# Editing a Minibinder against High Mobility Group Protein B1

A phenylalanine at the start of a helix marked this site on high mobility group protein B1 (HMGB1), a DNA-binding protein built around two helical boxes. Around it lay further aromatic rings, small polar side chains, and many lysines and arginines.

Target sequence: MGKGDPKKPRGKMSSYAFFVQTCREEHKKKHPDASVNFSEFSKKCSERWKTMSAKEKGKFEDMAKADKARYEREMKTYIPPKGETKKKFKDPNAPKRPPSAFFLFCSEYRPKIKGEHPGLSIGDVAKKLGEMWNNTAADDKQPYEKKAAKLKEKYEKVRSMVCLVVADDT

Starting binder: GAEEVRMELIPAAATIIENSGVPKEDAIDVLMYMLEEDAPGLSDEEIDDIKEDLVIVVNFMLANQ

A model of the two together, with the target as the first chain:
């Protein structure tokens, strides 16, 4: 069910997000039959953006400003489903999404990678953890998958029991 | 800043998803966890905006491979 209300306005896009979209559209025009490797394409976009002048970036900043105005205008008329707010998450007591198996694996091994490679960036640490997970045998993944499934069940039961307690208290 | 984080995390998400077979939501959750652990000086709003950009760009690129 984690899908949003179909009437909720689309989220704001940043200048960089518009730039990536534009790069993909330009690539499609020049190479209409070529497939795109997302990892390589994303890296090329970031390298290109770093070399762009403020004037060149300004086009995309204007797009982002216009999109922000669009989002704010549409949000003025949006009526969220009962019990929801328009604001993004700010409640520290709201239930957190249950961790995935990959998340549990990463939380266990992140300190080790950081200790062994203290100079790695956030992205490089994450890529190494992903590689380690990919190279982990299915039997060795199973404890993380079972723990994640159990935590997901706990999360869903707690929310369901709050609903039942409120409804059943008469 | 927030711009440099976007330029770092979007390719990292792409690599994790495509090379490691991790579902997109799980990759994004891990990257956001690590960002919050390591990136002092970003406001809650900046972190939320970075997450939104990750979701938007990842969805767009996966739909347009």
């Amino acid at each position: 069910m984690g899908k949003g209300d179909p009437k909720k306005p689309r989220g704001k896009m940043s200048s960089y997000a518009f730039f990536v979209q534009t790069c993909r559209e330009e690539h499609k025009k020049k190479h209409p039959d070529a497939s795109v490797n997302f990892s390589e394409f994303s890296k090329k976009c970031s390298e290109r953006w770093k070399t762009m002048s403020a004037k060149e970036k300004g086009k995309f900043e204007d797009m982002a400003k216009a999109d922000k105005a669009r989002y704010e205008r549409e949000m003025k008329t949006y009526i969220p489903p009962k019990g929801e707010t328009k604001k993004k998450f700010k409640d520290p007591n709201a239930p957190k999404r249950p961790p995935s198996a990959f998340f549990l694996f990463c939380s266990e091994y992140r300190p080790k990678i950081k200790g062994e490679h203290p100079g790695l960036s956030i992205g490089d640490v994450a890529k190494k953890l992903g590689e380690m997970w990919n190279n982990t045998a299915a039997d060795d993944k199973q404890p993380y998958e079972k723990k994640a499934a159990k935590l997901k069940e706990k999360y869903e039961k707690v929310r369901s029991m709050v609903c039942l307690v409120v409804a059943d208290d008469t | 800043g927030a711009e440099e984080v976007r330029m770092e995390l979007i390719p990292a998400a792409a690599t994790i998803i495509e090379n490691s077979g991790v579902p997109k939501e799980d990759a994004i959750d891990v990257l956001m966890y690590m960002l919050e652990e390591d990136a002092p000086g970003l406001s809650d709003e900046e972190i939320d905006d970075i997450k939104e950009d990750l979701v938007i760009v990842v969805n767009f690129m996966l739909a347009n491979q």

The binder had 65 residues in three helices, and a script chose each edit to the running best. All structures, gains, losses and neutral effects described here were computational estimates rather than measurements.

## Step 1: V22N

Binder Val22, in the loop after the first helix, rested against target Phe102. The V22N mutant was classified as strongly affinity-reducing in the prediction. No reliable binding arrangement emerged, probably because a polar amide made a poor cover for the aromatic ring.

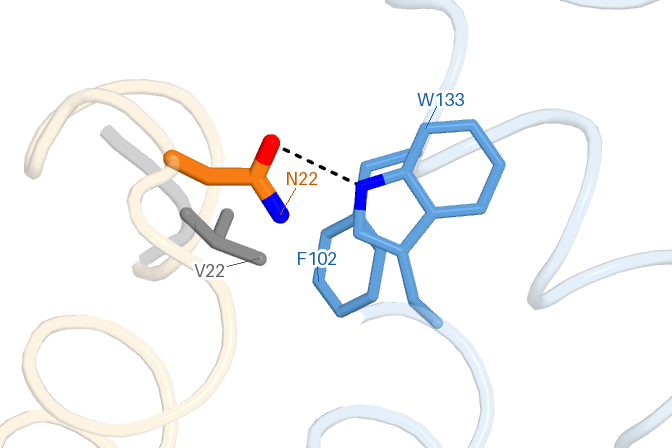
V22N near target Phe102 and Trp133, with the old side chain gray, the new one orange and target residues blue. The close-ups each come from a single predicted structure, whose polar contacts are dashed; the description keeps to bonds found in a majority of the models.

## Step 2: M7D

Met7, in the binder's first helix, lay among target Tyr16, Ser46, Trp49 and Lys50. Predicted affinity after M7D stood far below that of the running best. The complex could not be modelled with confidence. A short, charged aspartate presumably could neither fill this aromatic niche nor tolerate burial there.

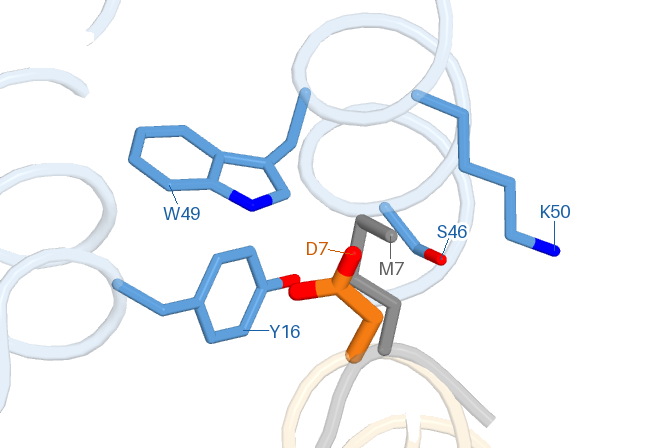
M7D with target Tyr16, Ser46, Trp49 and Lys50.

## Step 3: I16L

Binder Ile16, also in the first helix, touched target Phe102 and Ala126. The I16L variant's modelled grip was tighter than before, and it became the running best. Leucine kept the same partners, while binder Glu18 gained a hydrogen bond to target Asn37 and binder Asp26 lost its salt bridge to target Arg97. Contacts offered no clear explanation, though leucine generally suits a helix better.

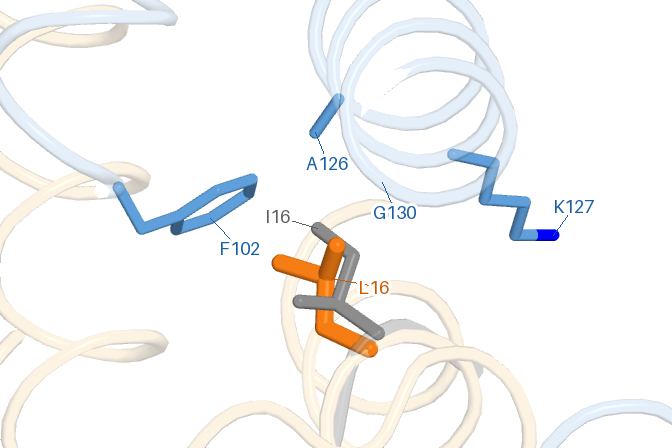
I16L beside target Phe102, Ala126, Lys127 and Gly130.

## Step 4: L16I and V57A

Binder Leu16 met target Phe102 and Ala126, and Val57, in the binder's third helix, met target Ala17. With L16I and V57A introduced, the computed verdict was severe impairment. No dependable complex formed. Since L16I merely restored the starting residue, suspicion fell on V57A, which probably left a gap above the small target alanine.

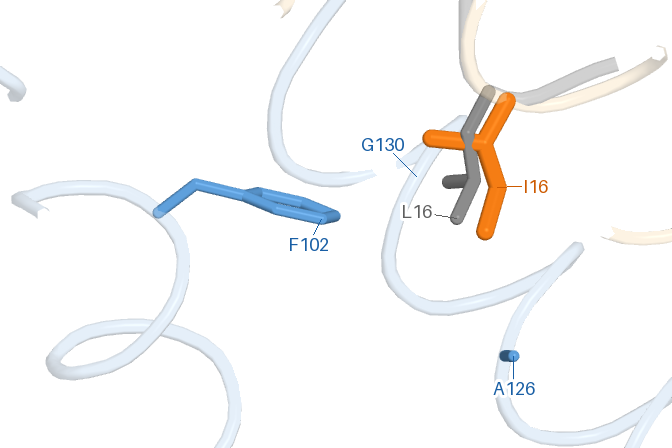
L16I beside target Phe102, Ala126 and Gly130.

## Step 5: A14Y

Ala14, in the binder's first helix, sat against target Phe38 and Ser39. The predicted binding call for A14Y was a loss. Tyrosine also reached target Ser42, but binder Val58 left target Phe38 and binder Glu18 lost its bond to target Asn37. Despite new contacts elsewhere, the ring may have crowded a space suited to a methyl group.

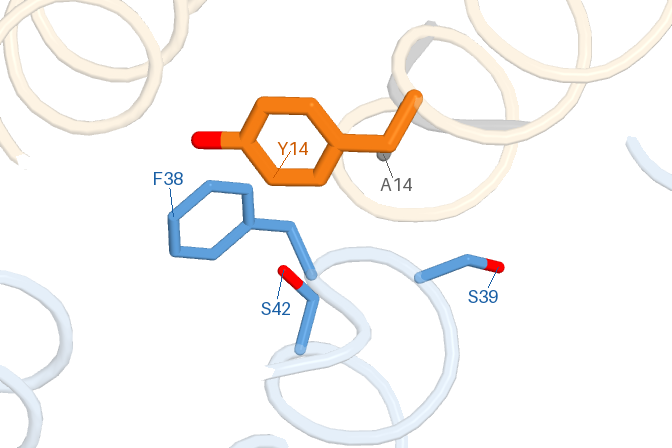
A14Y with target Phe38, Ser39 and Ser42.

## Step 6: E52Y

Glu52, in the binder's third helix, touched target Gly11. Against the target, E52Y made for a better predicted binder and was carried forward. Tyrosine spread across the target loop at Arg10, Gly11 and Lys12, and binder Glu37 gained a salt bridge to target Arg110. The broader contact may have helped, although that did not establish a need for the ring.

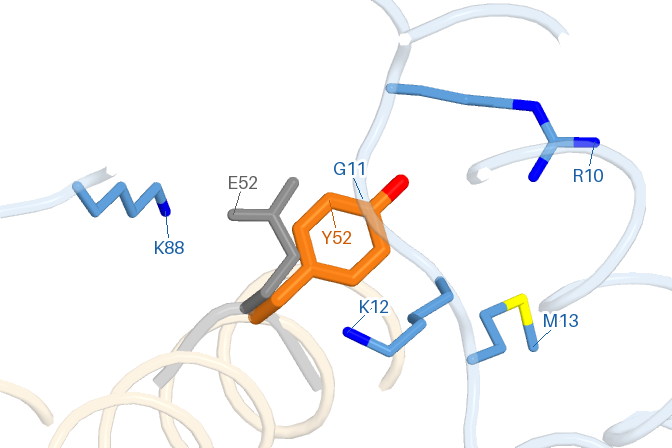
E52Y with target Arg10, Gly11, Lys12, Met13 and Lys88.

## Step 7: T15Y

Binder Thr15, in the first helix, leaned on target Lys127. The T15Y mutant was computed to be affinity-neutral and was not kept. Tyrosine retained that contact and added packing and a hydrogen bond with target Glu131. Such a bond, if exposed, may simply have replaced one to water.

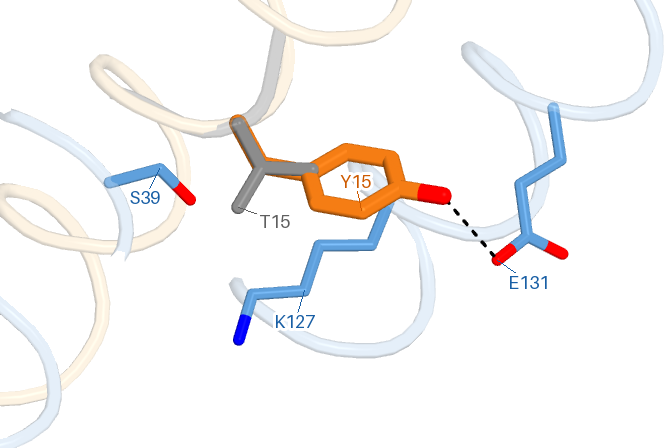
T15Y near target Ser39, Lys127 and Glu131.

## Step 8: D53E

Asp53, in the binder's third helix, hydrogen-bonded to the side chain and backbone of target Ser14 and nestled against Ser14 and Ala17. Expected affinity after D53E fell below that of the running best. Glutamate kept the bonding but lost the close packing with Ser14, and the distant salt bridge from binder Glu37 to target Arg110 disappeared. The extra methylene perhaps shifted the fit.

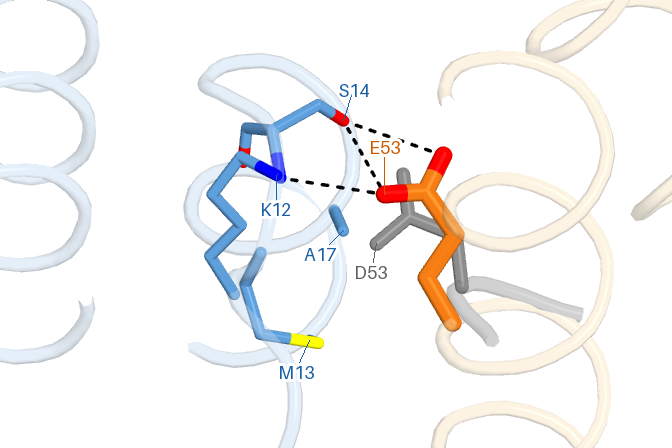
D53E with target Lys12, Met13, Ser14 and Ala17.

## Step 9: V5F and P11D

In the binder's first helix, Val5 had no lasting target contact, while Pro11 touched target Ser42 and Lys43. The V5F/P11D variant's predicted grip was tighter, making it the running best. Binder Phe5 reached target Ile122, which binder Leu9 released, and binder Asp11 hydrogen-bonded to target Ser42 and Ser46. Nonpolar cover, new bonds or removal of a mid-helix proline could each have contributed, and the step did not separate them.

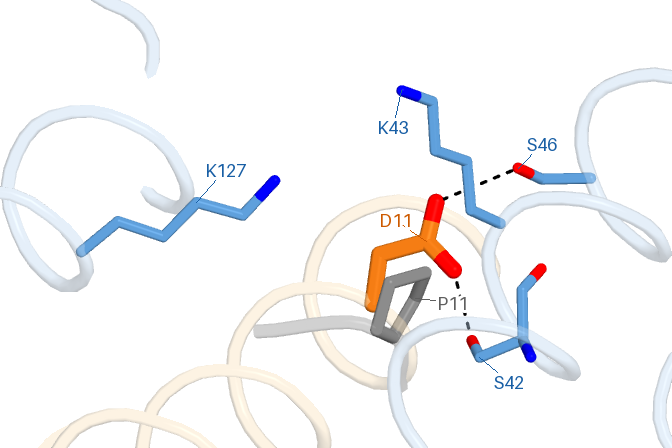
P11D near target Ser42, Lys43, Ser46 and Lys127.

## Step 10: E37Y

Glu37, in the binder's second helix, lay against target Arg110. With E37Y in place, the modelled verdict was impairment. Tyrosine touched the same arginine, so contacts alone did not explain the decline. Losing a negative charge beside this basic patch was a plausible cause.

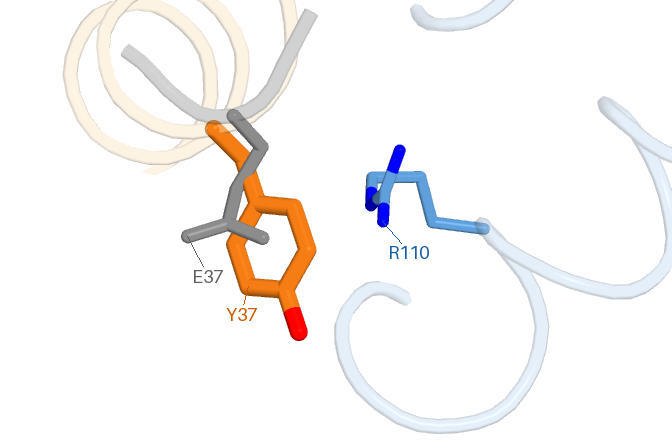
E37Y beside target Arg110.

## Step 11: F60R and L62I

In the binder's third helix, Phe60 rested on target Gln21 and Arg24, and Leu62 only grazed target Phe38. The computed call for F60R with L62I was essentially no change, so neither was retained. Binder Arg60 traded the packing for a hydrogen bond to Gln21, while binder Ile62 had no regular partner. This end of the helix seemed tolerant, unless opposing effects cancelled.

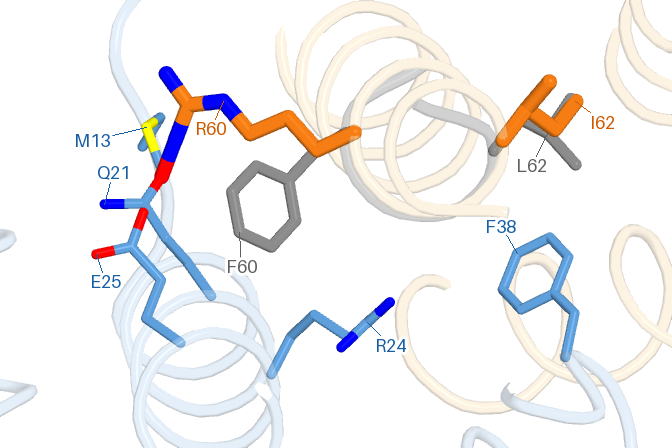
F60R and L62I near target Met13, Gln21, Arg24, Glu25 and Phe38.

## Step 12: E3R and L31F

Glu3, early in the binder's first helix, packed against and hydrogen-bonded to target Trp49, while Leu31, in the second helix, brushed target Ala126. Together, E3R and L31F made for a much worse predicted binder. Binder Arg3 found no stable contact. Binder Phe31 met target Ile122, as binder Phe5 lost that residue and binder Glu8 lost its bonds to target Ser121 and Ile122. Either charge reversal near a basic surface or crowding by the new ring could have been responsible.

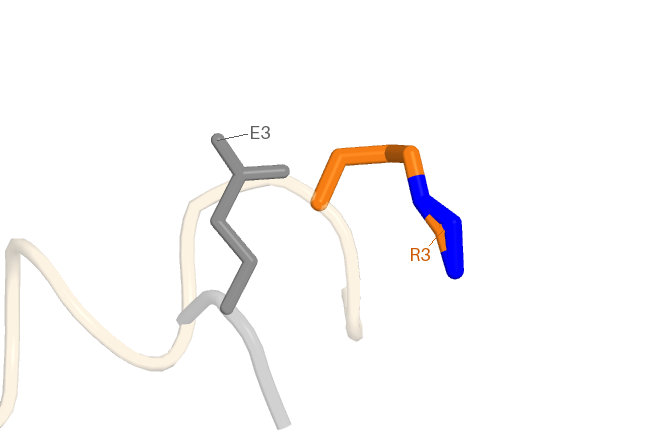
E3R, with the old binder superposed on the new pose and no target residue near enough to draw.

## Step 13: V30L

Val30, in the binder's second helix, contacted target Phe102, Phe103 and Cys106. Prediction classed the V30L mutant as affinity-neutral, leaving the running best in place. Leucine exchanged target Phe103 for Ala126, and binder Leu16 lost touch with target Phe102. The larger side chain apparently redistributed the packing without improving it.

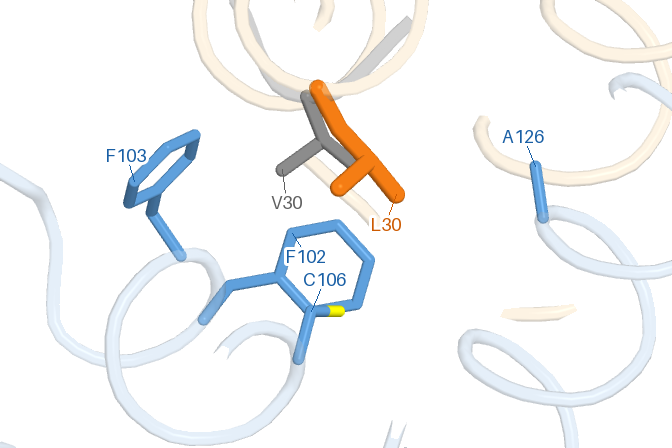
V30L among target Phe102, Phe103, Cys106 and Ala126.

## Step 14: E8Q and D11N

In the first helix, binder Glu8 hydrogen-bonded to target Ser121 and the backbone of Ile122 and Gly123, and binder Asp11 to target Ser42 and Ser46. Modelled affinity after E8Q and D11N stood below that of the running best. Asn11 preserved its bonds, whereas Gln8 only skimmed its former partners. This pointed toward Glu8, whose carboxylate suited the backbone NH groups opening a target helix, but both edits removed charge and neither was tested alone.

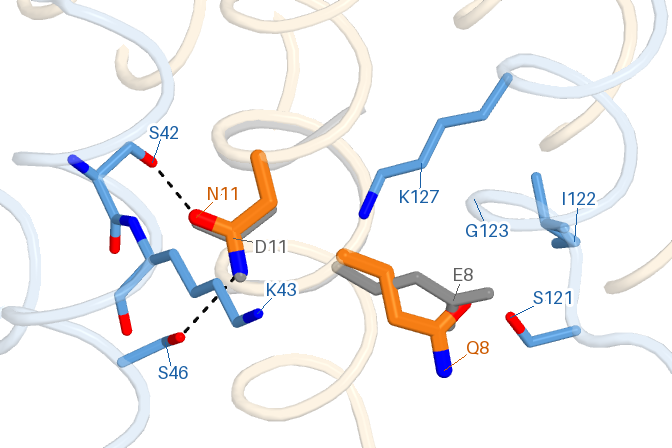
D11N and E8Q near target Ser42, Lys43, Ser46, Ser121, Ile122, Gly123 and Lys127.

## Step 15: M61S

Met61, late in the binder's third helix, touched target Arg24, Phe38 and Phe41. The M61S variant's computed grip was about as tight as before, and the edit was set aside. Serine still touched Phe38 and formed a backbone hydrogen bond with Arg24. Binder Val57 also reached target Val20, perhaps offsetting the lost bulk.

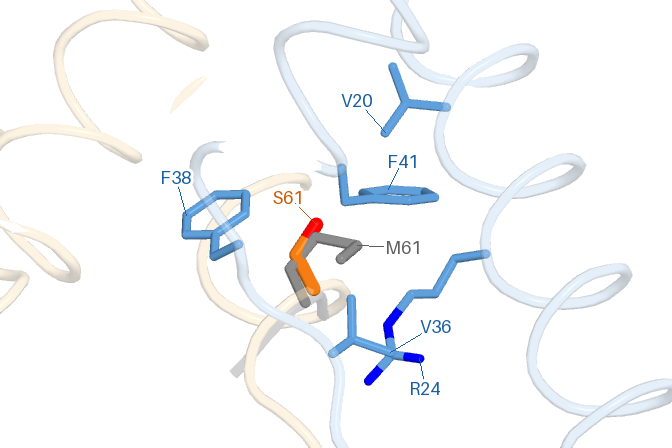
M61S with target Val20, Arg24, Val36, Phe38 and Phe41.

## Step 16: F5W and D38V

Binder Phe5 and Asp38 both touched target Ile122, and Asp38, ending the second helix, formed salt bridges with target Arg110 and Lys114. Introducing F5W and D38V brought a predicted verdict of severe impairment. Both new residues still reached Ile122, but the salt bridges vanished. Their loss was the likelier cause, though tryptophan's bulk could not be excluded.

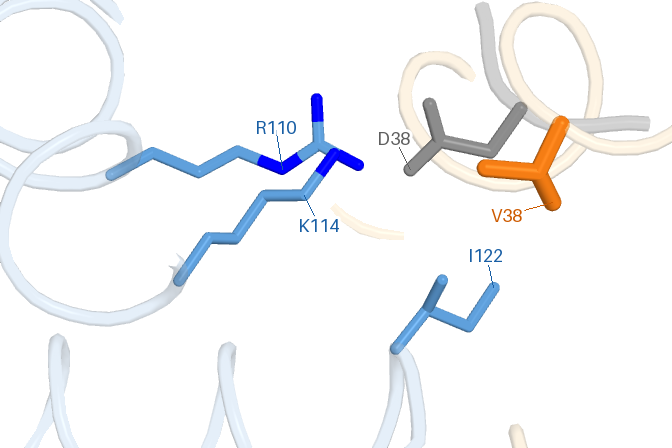
D38V with target Arg110, Lys114 and Ile122.

## Step 17: E3V and Y52D

Binder Glu3 packed and hydrogen-bonded at target Trp49, and binder Tyr52 covered target Arg10, Gly11 and Lys12. The predicted call for E3V with Y52D was no appreciable change, and the pair was dropped. Val3 kept the packing without the bond, while Asp52 scarcely reached Gly11. Neither the bond nor the ring appeared indispensable, although one edit may have compensated for the other.

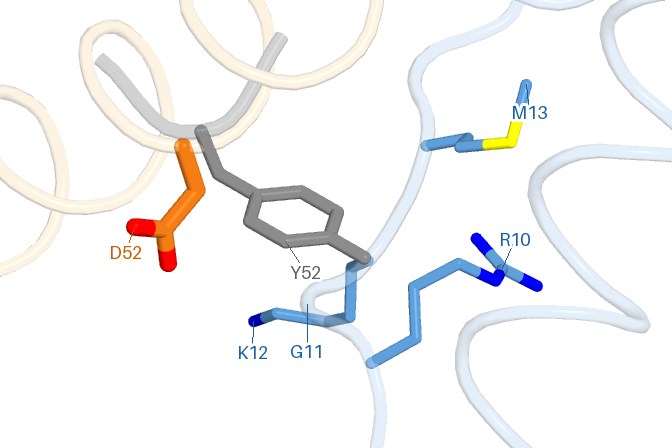
Y52D beside target Arg10, Gly11, Lys12 and Met13.

## What the predictions favored

The overall best design, from step 9, carried V5F, P11D, I16L and E52Y. It was predicted to bind far better than the start, with a confidently modelled interface.

Final binder: GAEEFRMELIDAAATLIENSGVPKEDAIDVLMYMLEEDAPGLSDEEIDDIKYDLVIVVNFMLANQ

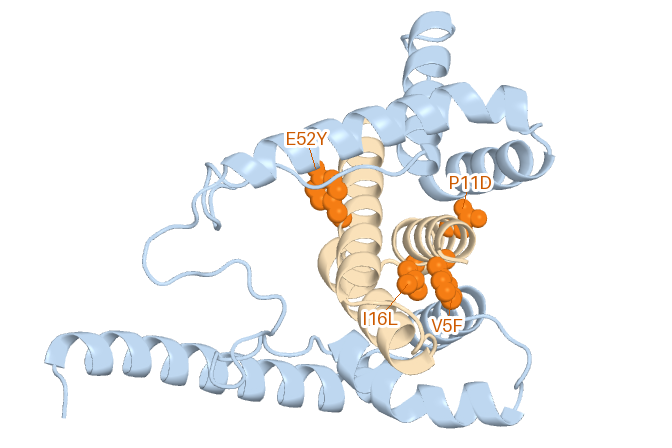
The whole final complex, with the target pale blue, the binder pale orange and side chains differing from the start as orange spheres.

The predictions favored well-fitted nonpolar anchors on the binder: Met7 against target Tyr16 and Trp49, Leu16 and Val22 against target Phe102, and probably Val57 over target Ala17. Binder position 14 did better small, and position 30 accepted valine or leucine.

They also favored acidic binder residues: Asp53 at target Ser14, Glu37 and probably Asp38 by target Arg110 and Lys114, and probably Glu8 at target Ser121 to Gly123. Binder Phe5 and Asp11 helped as a pair. Tyr52 improved on glutamate but appeared replaceable, and binder positions 15, 60, 61 and 62 seemed permissive.

The changes to avoid, by these estimates, were polar residues at binder positions 7 and 22, a ring at 14, a longer acid at 53, the pairing of Arg3 with Phe31, and loss of the acids facing the target's basic patch.